Substitutions in a minibinder against a response regulator receiver protein

The target is a response regulator receiver protein from Bacteria division CPR2.

Target sequence: MKVLITDDSEFMRLIIKAALQEVDPNLEIFEAENGDVAVEIYRENRPEMVFLDIIMPVKNGIMAMEEIRQLNPNVKIVIVTSVGQEEMVNKANELGVNAFIPKPFQPQEIKDVFTQLRGM

Starting binder: MSERERRLRRKLRFLRYLLDLGEELMREAEERGEEYSERMKKDYEDFAEQIRFMIRQIEEELRRQ

The two are predicted to dock like this:
Amino acid sequence: MKVLITDDSEFMRLIIKAALQEVDPNLEIFEAENGDVAVEIYRENRPEMVFLDIIMPVKNGIMAMEEIRQLNPNVKIVIVTSVGQEEMVNKANELGVNAFIPKPFQPQEIKDVFTQLRGM
Amino acid sequence: MSERERRLRRKLRFLRYLLDLGEELMREAEERGEEYSERMKKDYEDFAEQIRFMIRQIEEELRRQ
């Protein structure tokens, strides 16, 4: 299974990756530091699940989700972000986000959402 | 103890756990011989400082009671 992790923090990507590898050590994990890189990796590799921060330089997570959803309406998208502004949450819901995980999070929240969405 | 105090103390335990987890993850990556970029170190320090700031805010709130 292919998973994409998008966050401009290398350390945050390390936390998410470690949690996912505890559930399934055989995952093929791709990493992106911004929305442009995330969309490029999606076009080339078609990950089945994408973890995406909203606040990123260059292209934010809402913009990236919009582009990825246009490419594949069925991809599982999980927003992992420190900001829960009503406008951004509403926009993400309009685009069909599959789950939200607020920062700071316990790694178990990543594992639970991953397991739930994989089984759908 | 009030429900507010219980909630705040539960959040403190969670935030302290995250600091410990972050230290462990950085140590484990080093033990595996993974290269640390200056960016990774800065991102870790930023994470840890944000968590410490949250801890300080909660500790102050508990003292005002």
């Amino acid at each position: 299974m292919k998973v994409l992790i998008t966050d401009d923090s290398e350390f945050m990507r390390l936390i998410i990756k470690a949690a996912l590898q505890e559930v399934d050590p055989n995952l093929e994990i791709f990493e992106a530091e911004n929305g442009d890189v995330a969309v490029e990796i999606y076009r080339e590799n078609r990950p089945e699940m994408v973890f995406l921060d909203i606040i990123m330089p260059v292209k934010n997570g809402i913009m990236a989700m919009e582009e990825i959803r246009q490419l594949n309406p069925n991809v599982k998208i999980v927003i992992v972000t420190s900001v829960g502004q009503e406008e951004m949450v509403n926009k993400a819901n309009e685009l069909g986000v599959n789950a939200f995980i607020p920062k700071p999070f316990q790694p178990q929240e990543i594992k639970d959402v991953f397991t739930q969405l994989r089984g759908m | 103890m009030s429900e507010r105090e219980r909630r705040l103390r539960r959040k403190l335990r969670f935030l302290r756990y995250l600091l410990d987890l972050g230290e462990e993850l950085m140590r484990e990556a080093e033990e595996r011989g993974e290269e640390y970029s200056e960016r990774m170190k800065k991102d870790y320090e930023d994470f840890a400082e944000q968590i410490r700031f949250m801890i300080r805010q909660i500790e102050e709130e508990l003292r005002r009671q």

All structures and binding effects here are computed predictions, not experimental measurements.

1. Threonine in place of binder Phe14, with isoleucine in place of Ala29, is predicted to diminish binding. On the binder's first helix, Phe14 lies against target Pro104, Phe105 and Gln106. Threonine hydrogen-bonds to Gln106 but loses the other two, while binder Ile29 only grazes target Leu14. The lost ring packing is a plausible cost. The starting design remains the template, the best design so far on which each variant is built.

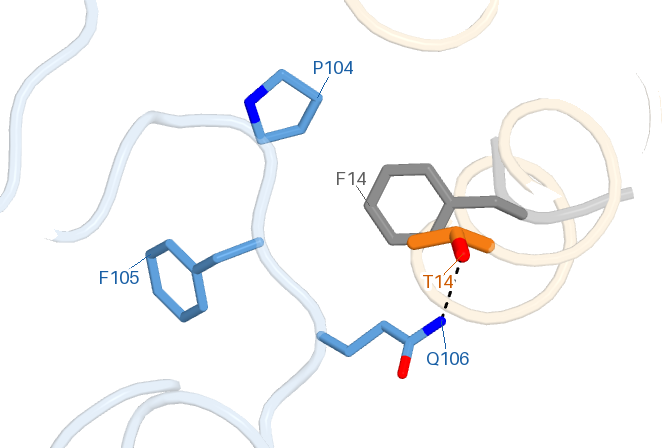
Threonine in place of Phe14, with the old side chain gray, the new one orange, and target Pro104, Phe105 and Gln106 blue. Throughout, dashed lines are the polar contacts of just the one model drawn; some don't hold up in repeat predictions, and the text doesn't count them.

2. With threonine in place of Phe14 and phenylalanine in place of Met26, predicted affinity falls sharply. Thr14 again keeps only target Gln106, and binder position 26 touches target Phe11 with either side chain. These contacts do not explain why the drop is larger than in the previous variant.

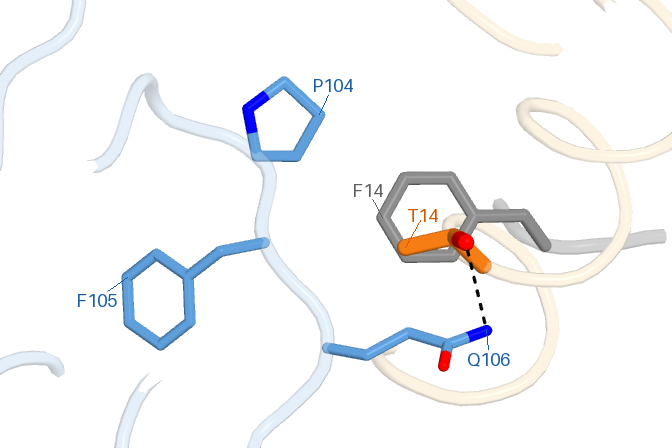
Threonine in place of Phe14, beside target Pro104, Phe105 and Gln106.

3. Threonine in place of Ser37 and methionine in place of Ile51 are expected to reduce affinity. The binder's loop loses the hydrogen bond from Ser37 to target Glu10, and position 51, on the second helix, trades target Pro104 for Pro107. The whole binder sits differently, so neither local change can be singled out.

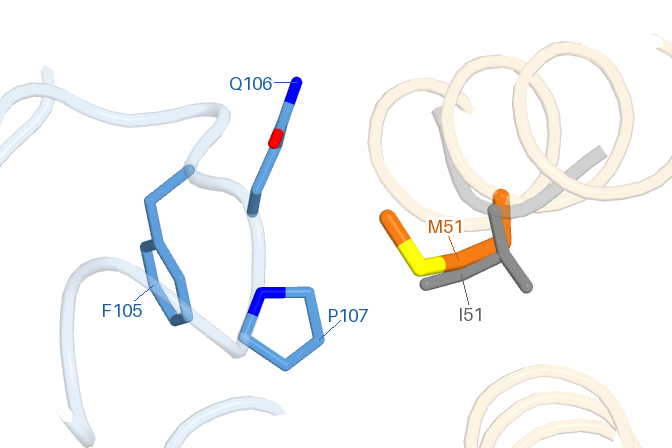
Methionine in place of Ile51 near target Phe105, Gln106 and Pro107, with the old binder overlaid on the new pose.

4. A variant with tyrosine in place of Phe14 and valine in place of Gly22 is far less likely to bind, by the model. It cannot be placed reliably on the target. In the template, Gly22 just brushes target Phe11, so a branched side chain might crowd that ring. Tyrosine's hydroxyl could also fit poorly against the target loop from Pro104 to Gln106.

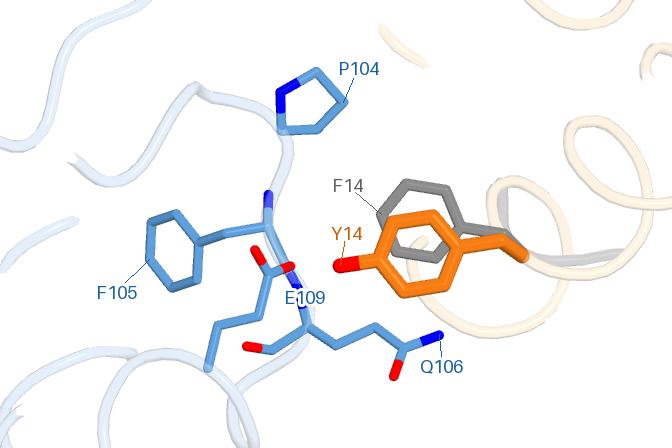
Tyrosine in place of Phe14, overlaid on the earlier pose near target Pro104, Phe105, Gln106 and Glu109.

5. Glutamate in place of Tyr17, with phenylalanine in place of Leu21, is predicted to boost binding. Binder Tyr17 hardly reaches target Pro107, whereas Glu17 hydrogen-bonds to target Gln106. Phe21 keeps leucine's contact with target Pro107 and adds Ile15, suggesting that the larger ring bridges these nonpolar surfaces. Nearby, binder Phe14 gains a backbone hydrogen bond to target Gln106, and binder Leu18 and Leu25 pick up target Phe105 and Ala18, respectively. Either substitution could be responsible, and both enter the template.

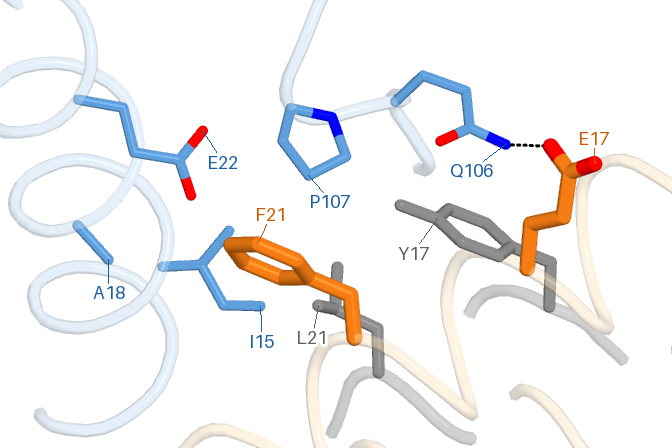
Phenylalanine in place of Leu21 and glutamate in place of Tyr17, with target Ile15, Ala18, Gln106 and Pro107.

6. Predicted affinity falls steeply with alanine in place of both Leu18 and Ser37. The short Ala18 gives up target Phe105 and only skims Gln106 and Pro107, while Ala37 has no hydroxyl to offer target Glu10. Binder Arg39 gains a salt bridge to that glutamate, apparently too little to compensate.

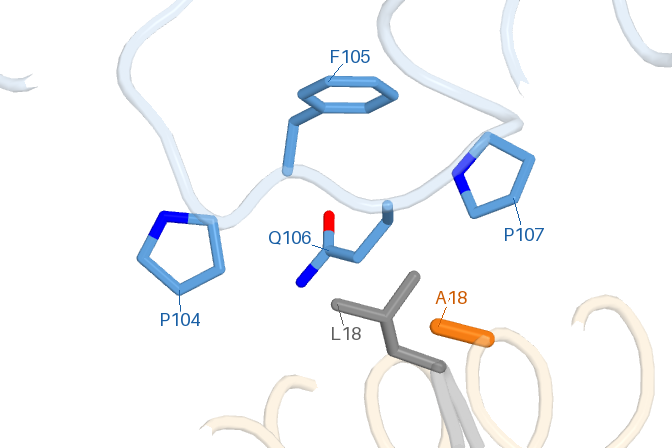
Alanine in place of Leu18, facing target Pro104 through Pro107.

7. Tyrosine in place of Leu25 and methionine in place of Phe47 are expected to reduce affinity greatly. In the template, Leu25 rests on target Leu14, Ile15 and Ala18, and Phe47 on target Phe11 and Ile15. No dependable complex emerges for the variant. Tyrosine may be too bulky for this hydrophobic patch, and flexible methionine may cover it less well than a ring.

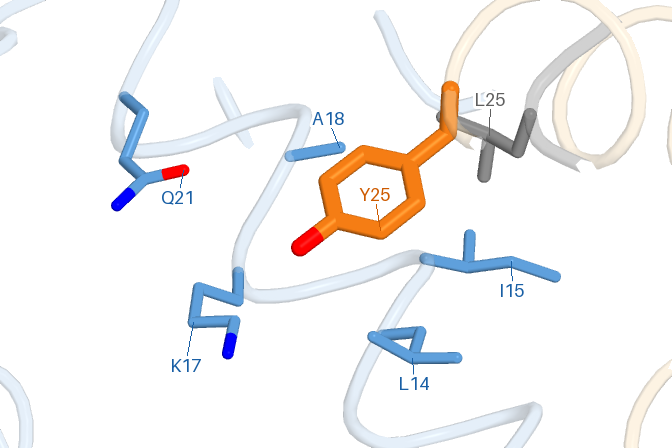
Tyrosine in place of Leu25, near target Leu14, Ile15 and Ala18.

8. Glutamine in place of Arg39 plus arginine in place of Phe47 makes binding much less likely, by the model, and leaves the binder's position uncertain. The template's Arg39 hydrogen-bonds to the backbone of target Asp8 and pairs with target Glu33. Glutamine removes that charge, while Arg47 would bring one against nonpolar target Phe11 and Ile15, where burying it is probably costly.

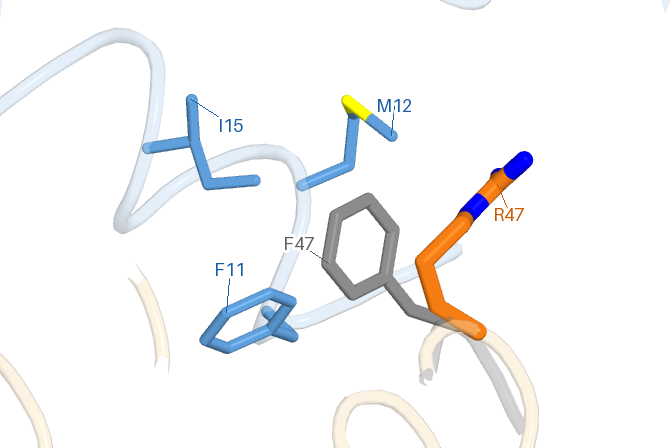
Arginine in place of Phe47, overlaid on the earlier pose beside target Phe11, Met12 and Ile15.

9. Arginine in place of Ser37 and serine in place of Met40 are predicted to diminish binding severely. The template's Met40 lies across target Glu10, Phe11 and Leu14, and its backbone joins Ser37 in hydrogen-bonding to that glutamate. Serine is probably too small to fill methionine's space, and arginine may not fit the loop, though the variant's structure is too uncertain to check.

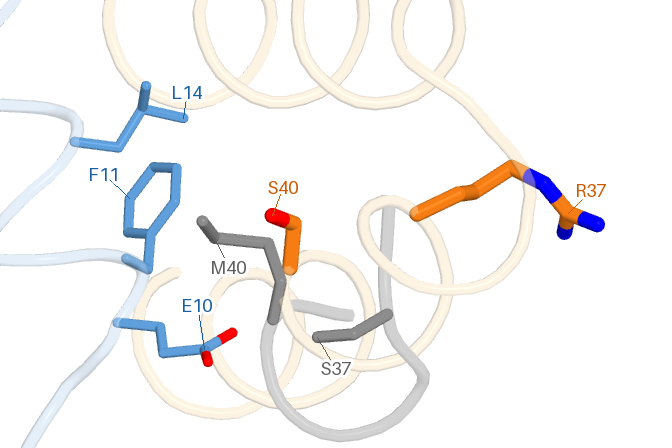
Serine in place of Met40 and arginine in place of Ser37, overlaid on the earlier pose with target Glu10, Phe11 and Leu14.

10. With tryptophan in place of Gly22 and isoleucine in place of Leu25, predicted affinity falls a long way, and no trustworthy arrangement is found. Tryptophan puts the largest side chain where glycine has none, close to target Phe11. Isoleucine branches nearer the backbone than leucine and may sit less well on target Leu14, Ile15 and Ala18.

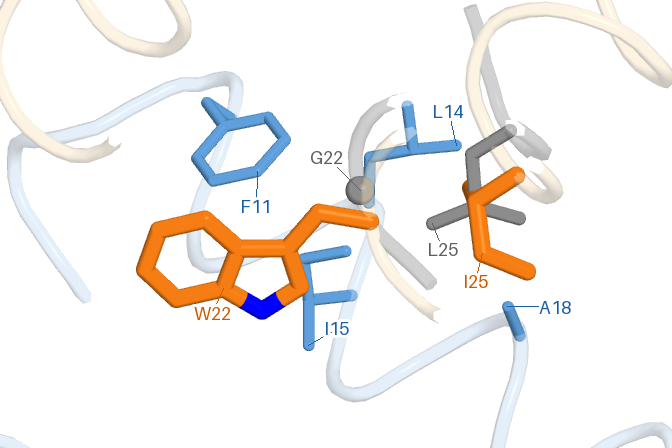
Isoleucine in place of Leu25 and tryptophan in place of Gly22, with target Phe11, Leu14, Ile15 and Ala18.

11. Alanine in place of both Phe21 and Asp43 is expected to reduce affinity drastically. The template's Phe21 spans target Ile15 and Pro107, while its Asp43 touches target Ser9 and Phe11 and hydrogen-bonds to the backbone of Glu10. A carboxylate suits the exposed backbone amides where a helix begins, as the target's does here. Methyl groups can presumably fill neither role, and the binding mode is left unresolved.

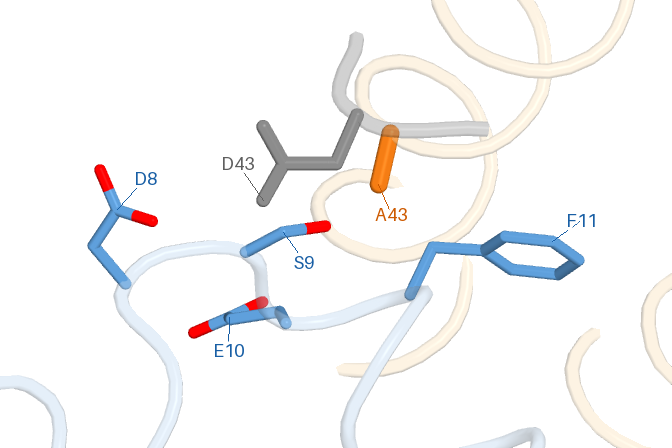
Alanine in place of Asp43, overlaid on the earlier pose by target Asp8 through Phe11.

12. A variant carrying valine in place of Asp43 and glutamine in place of Phe47 is far less likely to bind, by the model. Its placement is unreliable, but the chemistry looks mismatched at both sites. Valine's side chain cannot hydrogen-bond to the backbone of target Glu10, and glutamine offers a polar amide to hydrophobic target Phe11 and Ile15.

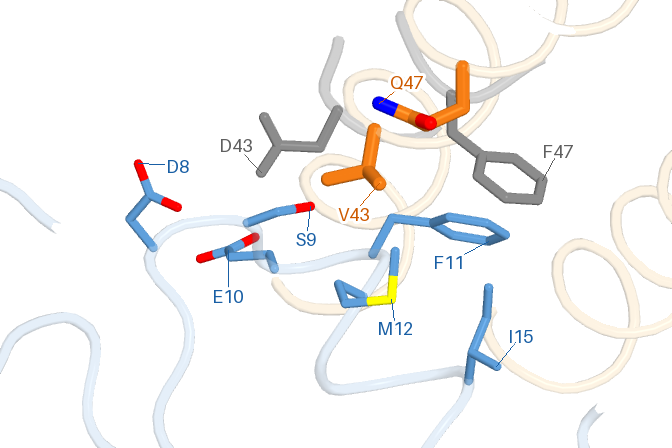
Valine in place of Asp43 and glutamine in place of Phe47, overlaid on the earlier pose with target Asp8 through Met12 and Ile15.

13. Phenylalanine in place of Leu15, with lysine in place of Met26, is predicted to diminish binding substantially. Binder Phe15 settles against target Pro104, which leucine hardly reaches, but binder Met54 loses that proline. Lys26 retains only a glancing contact with target Phe11, so exchanging nonpolar cover for a charge there may be the main cost.

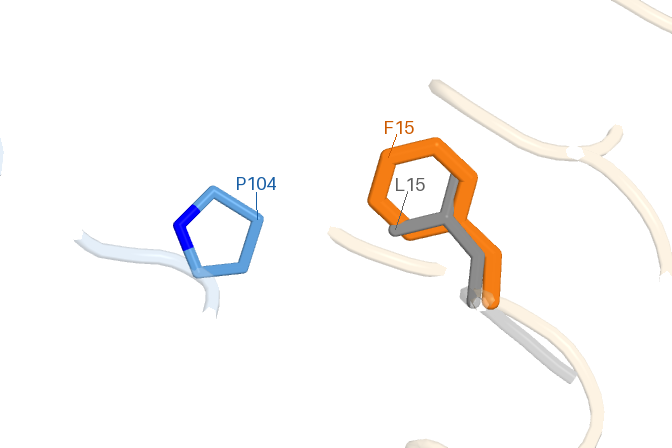
Phenylalanine in place of binder Leu15, next to target Pro104.

14. Predicted affinity falls markedly with asparagine in place of Tyr36 and glutamate in place of Asp43. The binder's loop loses both Tyr36's contact with target Leu14 and Ser37's hydrogen bond to target Glu10. Glu43 bonds to the backbone of target Glu10 and Phe11, but its longer side chain brings negative charge close to Glu10. Repulsion, a looser loop or both could outweigh the added bond.

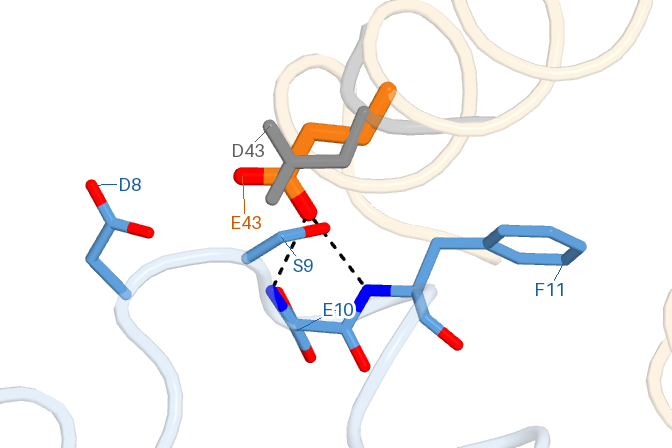
Glutamate in place of Asp43, beside target Asp8 through Phe11.

15. Phenylalanine in place of Met26 and lysine in place of Arg39 are expected to enhance affinity. Phe26 maintains the contact with target Phe11, now between aromatic rings. Lys39 still touches target Glu10 and bonds to the backbone of Asp8, but lacks arginine's salt bridge to target Glu33. Binder Glu17 also loses its hydrogen bond to target Gln106, so the contacts offer no clear reason for the gain. Phe26 appears in variant 2 as well, suggesting that the accompanying changes matter. Both substitutions join the template.

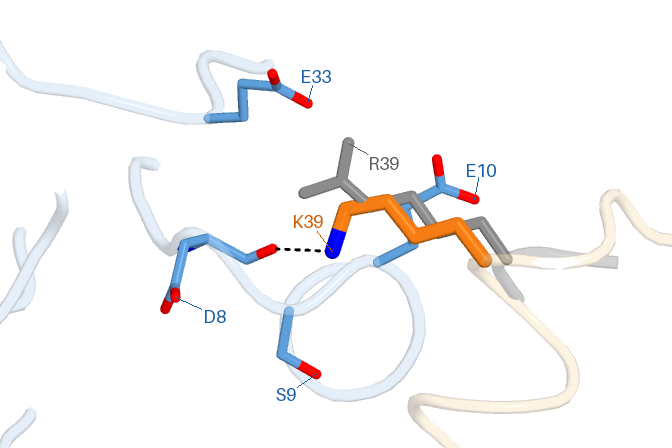
Lysine in place of Arg39, with target Asp8, Ser9, Glu10 and Glu33.

16. With isoleucine in place of Glu17 and glutamine in place of Tyr44, the binder is much less likely to bind, by the model. Position 17 stays in faint contact with target Gln106, and Gln44 still meets target Phe11. The contacts do not account for the drop, although an amide may be a poorer partner for that ring than tyrosine.

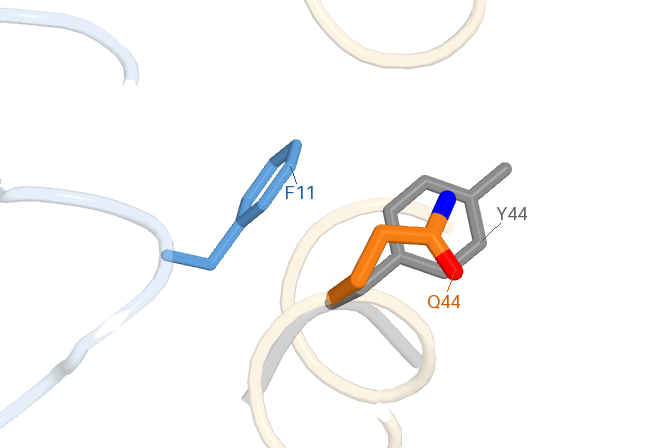
Glutamine in place of Tyr44, against target Phe11.

17. Phenylalanine in place of Leu15 and methionine in place of Phe21 leave predicted affinity about the same. Met21 reaches both target Ile15 and Pro107, suggesting that nonpolar reach matters more here than aromaticity. Binder Phe15 again gains target Pro104 as binder Met54 loses it, which points toward Lys26 as the likelier problem in variant 13. The template is unchanged.

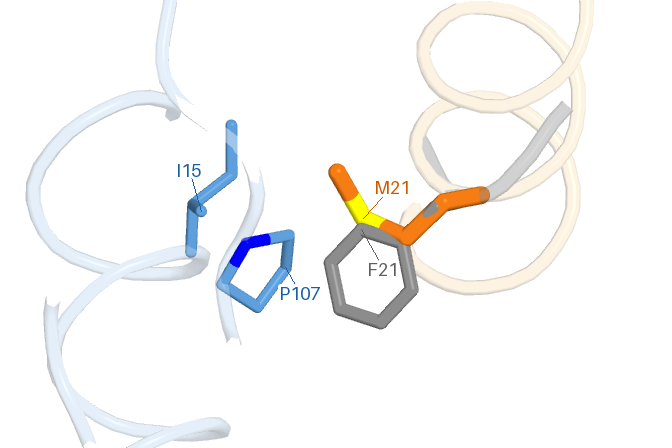
Methionine in place of Phe21, with target Ile15 and Pro107.

18. Valine in place of Ala48 and lysine in place of Glu59 make no appreciable difference to predicted binding. Both positions are on the binder's second helix, and neither engages the target consistently before or after. Neither substitution is kept.

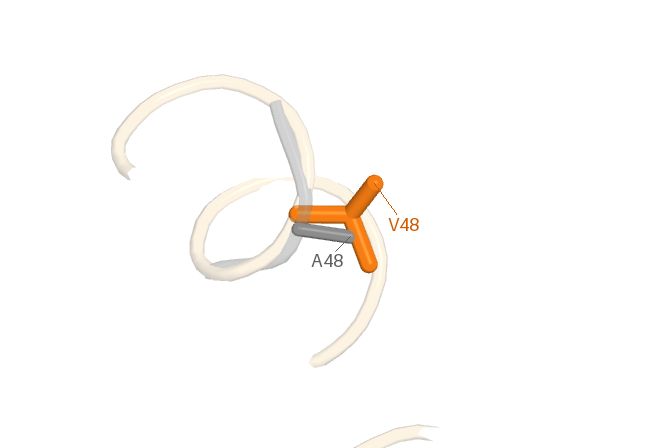
Valine in place of Ala48, with no target residue near enough to draw.

19. Threonine in place of Phe14, with leucine in place of Met40, is predicted to diminish binding. Thr14 gives up target Pro104 and Phe105 and the backbone hydrogen bond to Gln106. Leu40 preserves the packing against target Glu10, Phe11 and Leu14, but not the backbone bond to Glu10. Either loss could contribute, and the template stays.

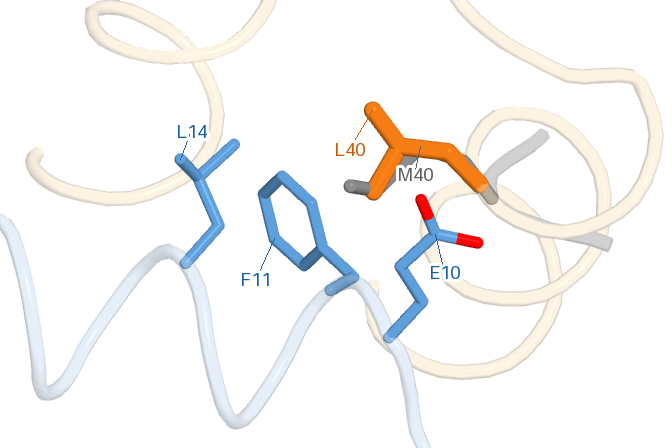
Leucine in place of Met40, beside target Glu10, Phe11 and Leu14.

The best design overall is variant 15, which carries Glu17, Phe21, Phe26 and Lys39 and is predicted to bind far better than the start.

Final binder: MSERERRLRRKLRFLRELLDFGEELFREAEERGEEYSEKMKKDYEDFAEQIRFMIRQIEEELRRQ

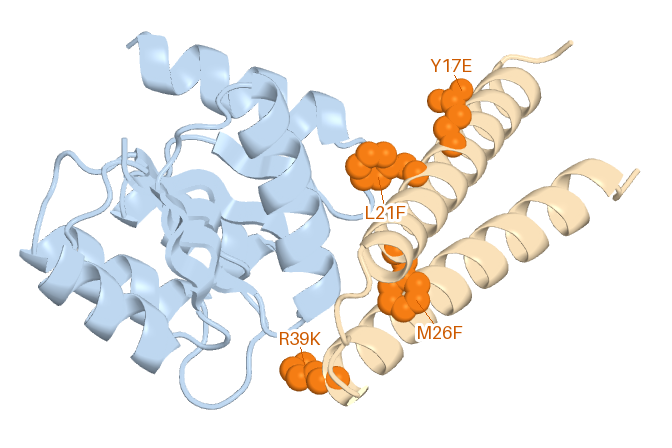
The final complex, with the target pale blue, the binder pale orange, and side chains that differ from the start as orange spheres.

Against this target, the predictions favor broad hydrophobic coverage with precisely placed polar groups alongside. Because the substitutions come in pairs, each position's preference is an inference. Target Phe11 is best served by binder Phe26, Met40, Tyr44 and Phe47, with Gly22 leaving room. Binder Leu25 covers target Leu14, Ile15 and Ala18, and position 21 calls for a nonpolar side chain long enough to span target Ile15 and Pro107, such as phenylalanine or methionine. Along the target loop from Pro104 to Gln106, the favored arrangement uses binder Phe14, supported by Leu18 and Met54.

Around target Asp8 to Glu10, the predictions favor a small hydroxyl at binder position 37, a positive side chain at 39 and the short carboxylate of aspartate at 43. They argue against shrinking the main hydrophobic residues, adding bulk at binder position 22, putting charges or amides at 26, 44 or 47, and extending a negative charge toward target Glu10.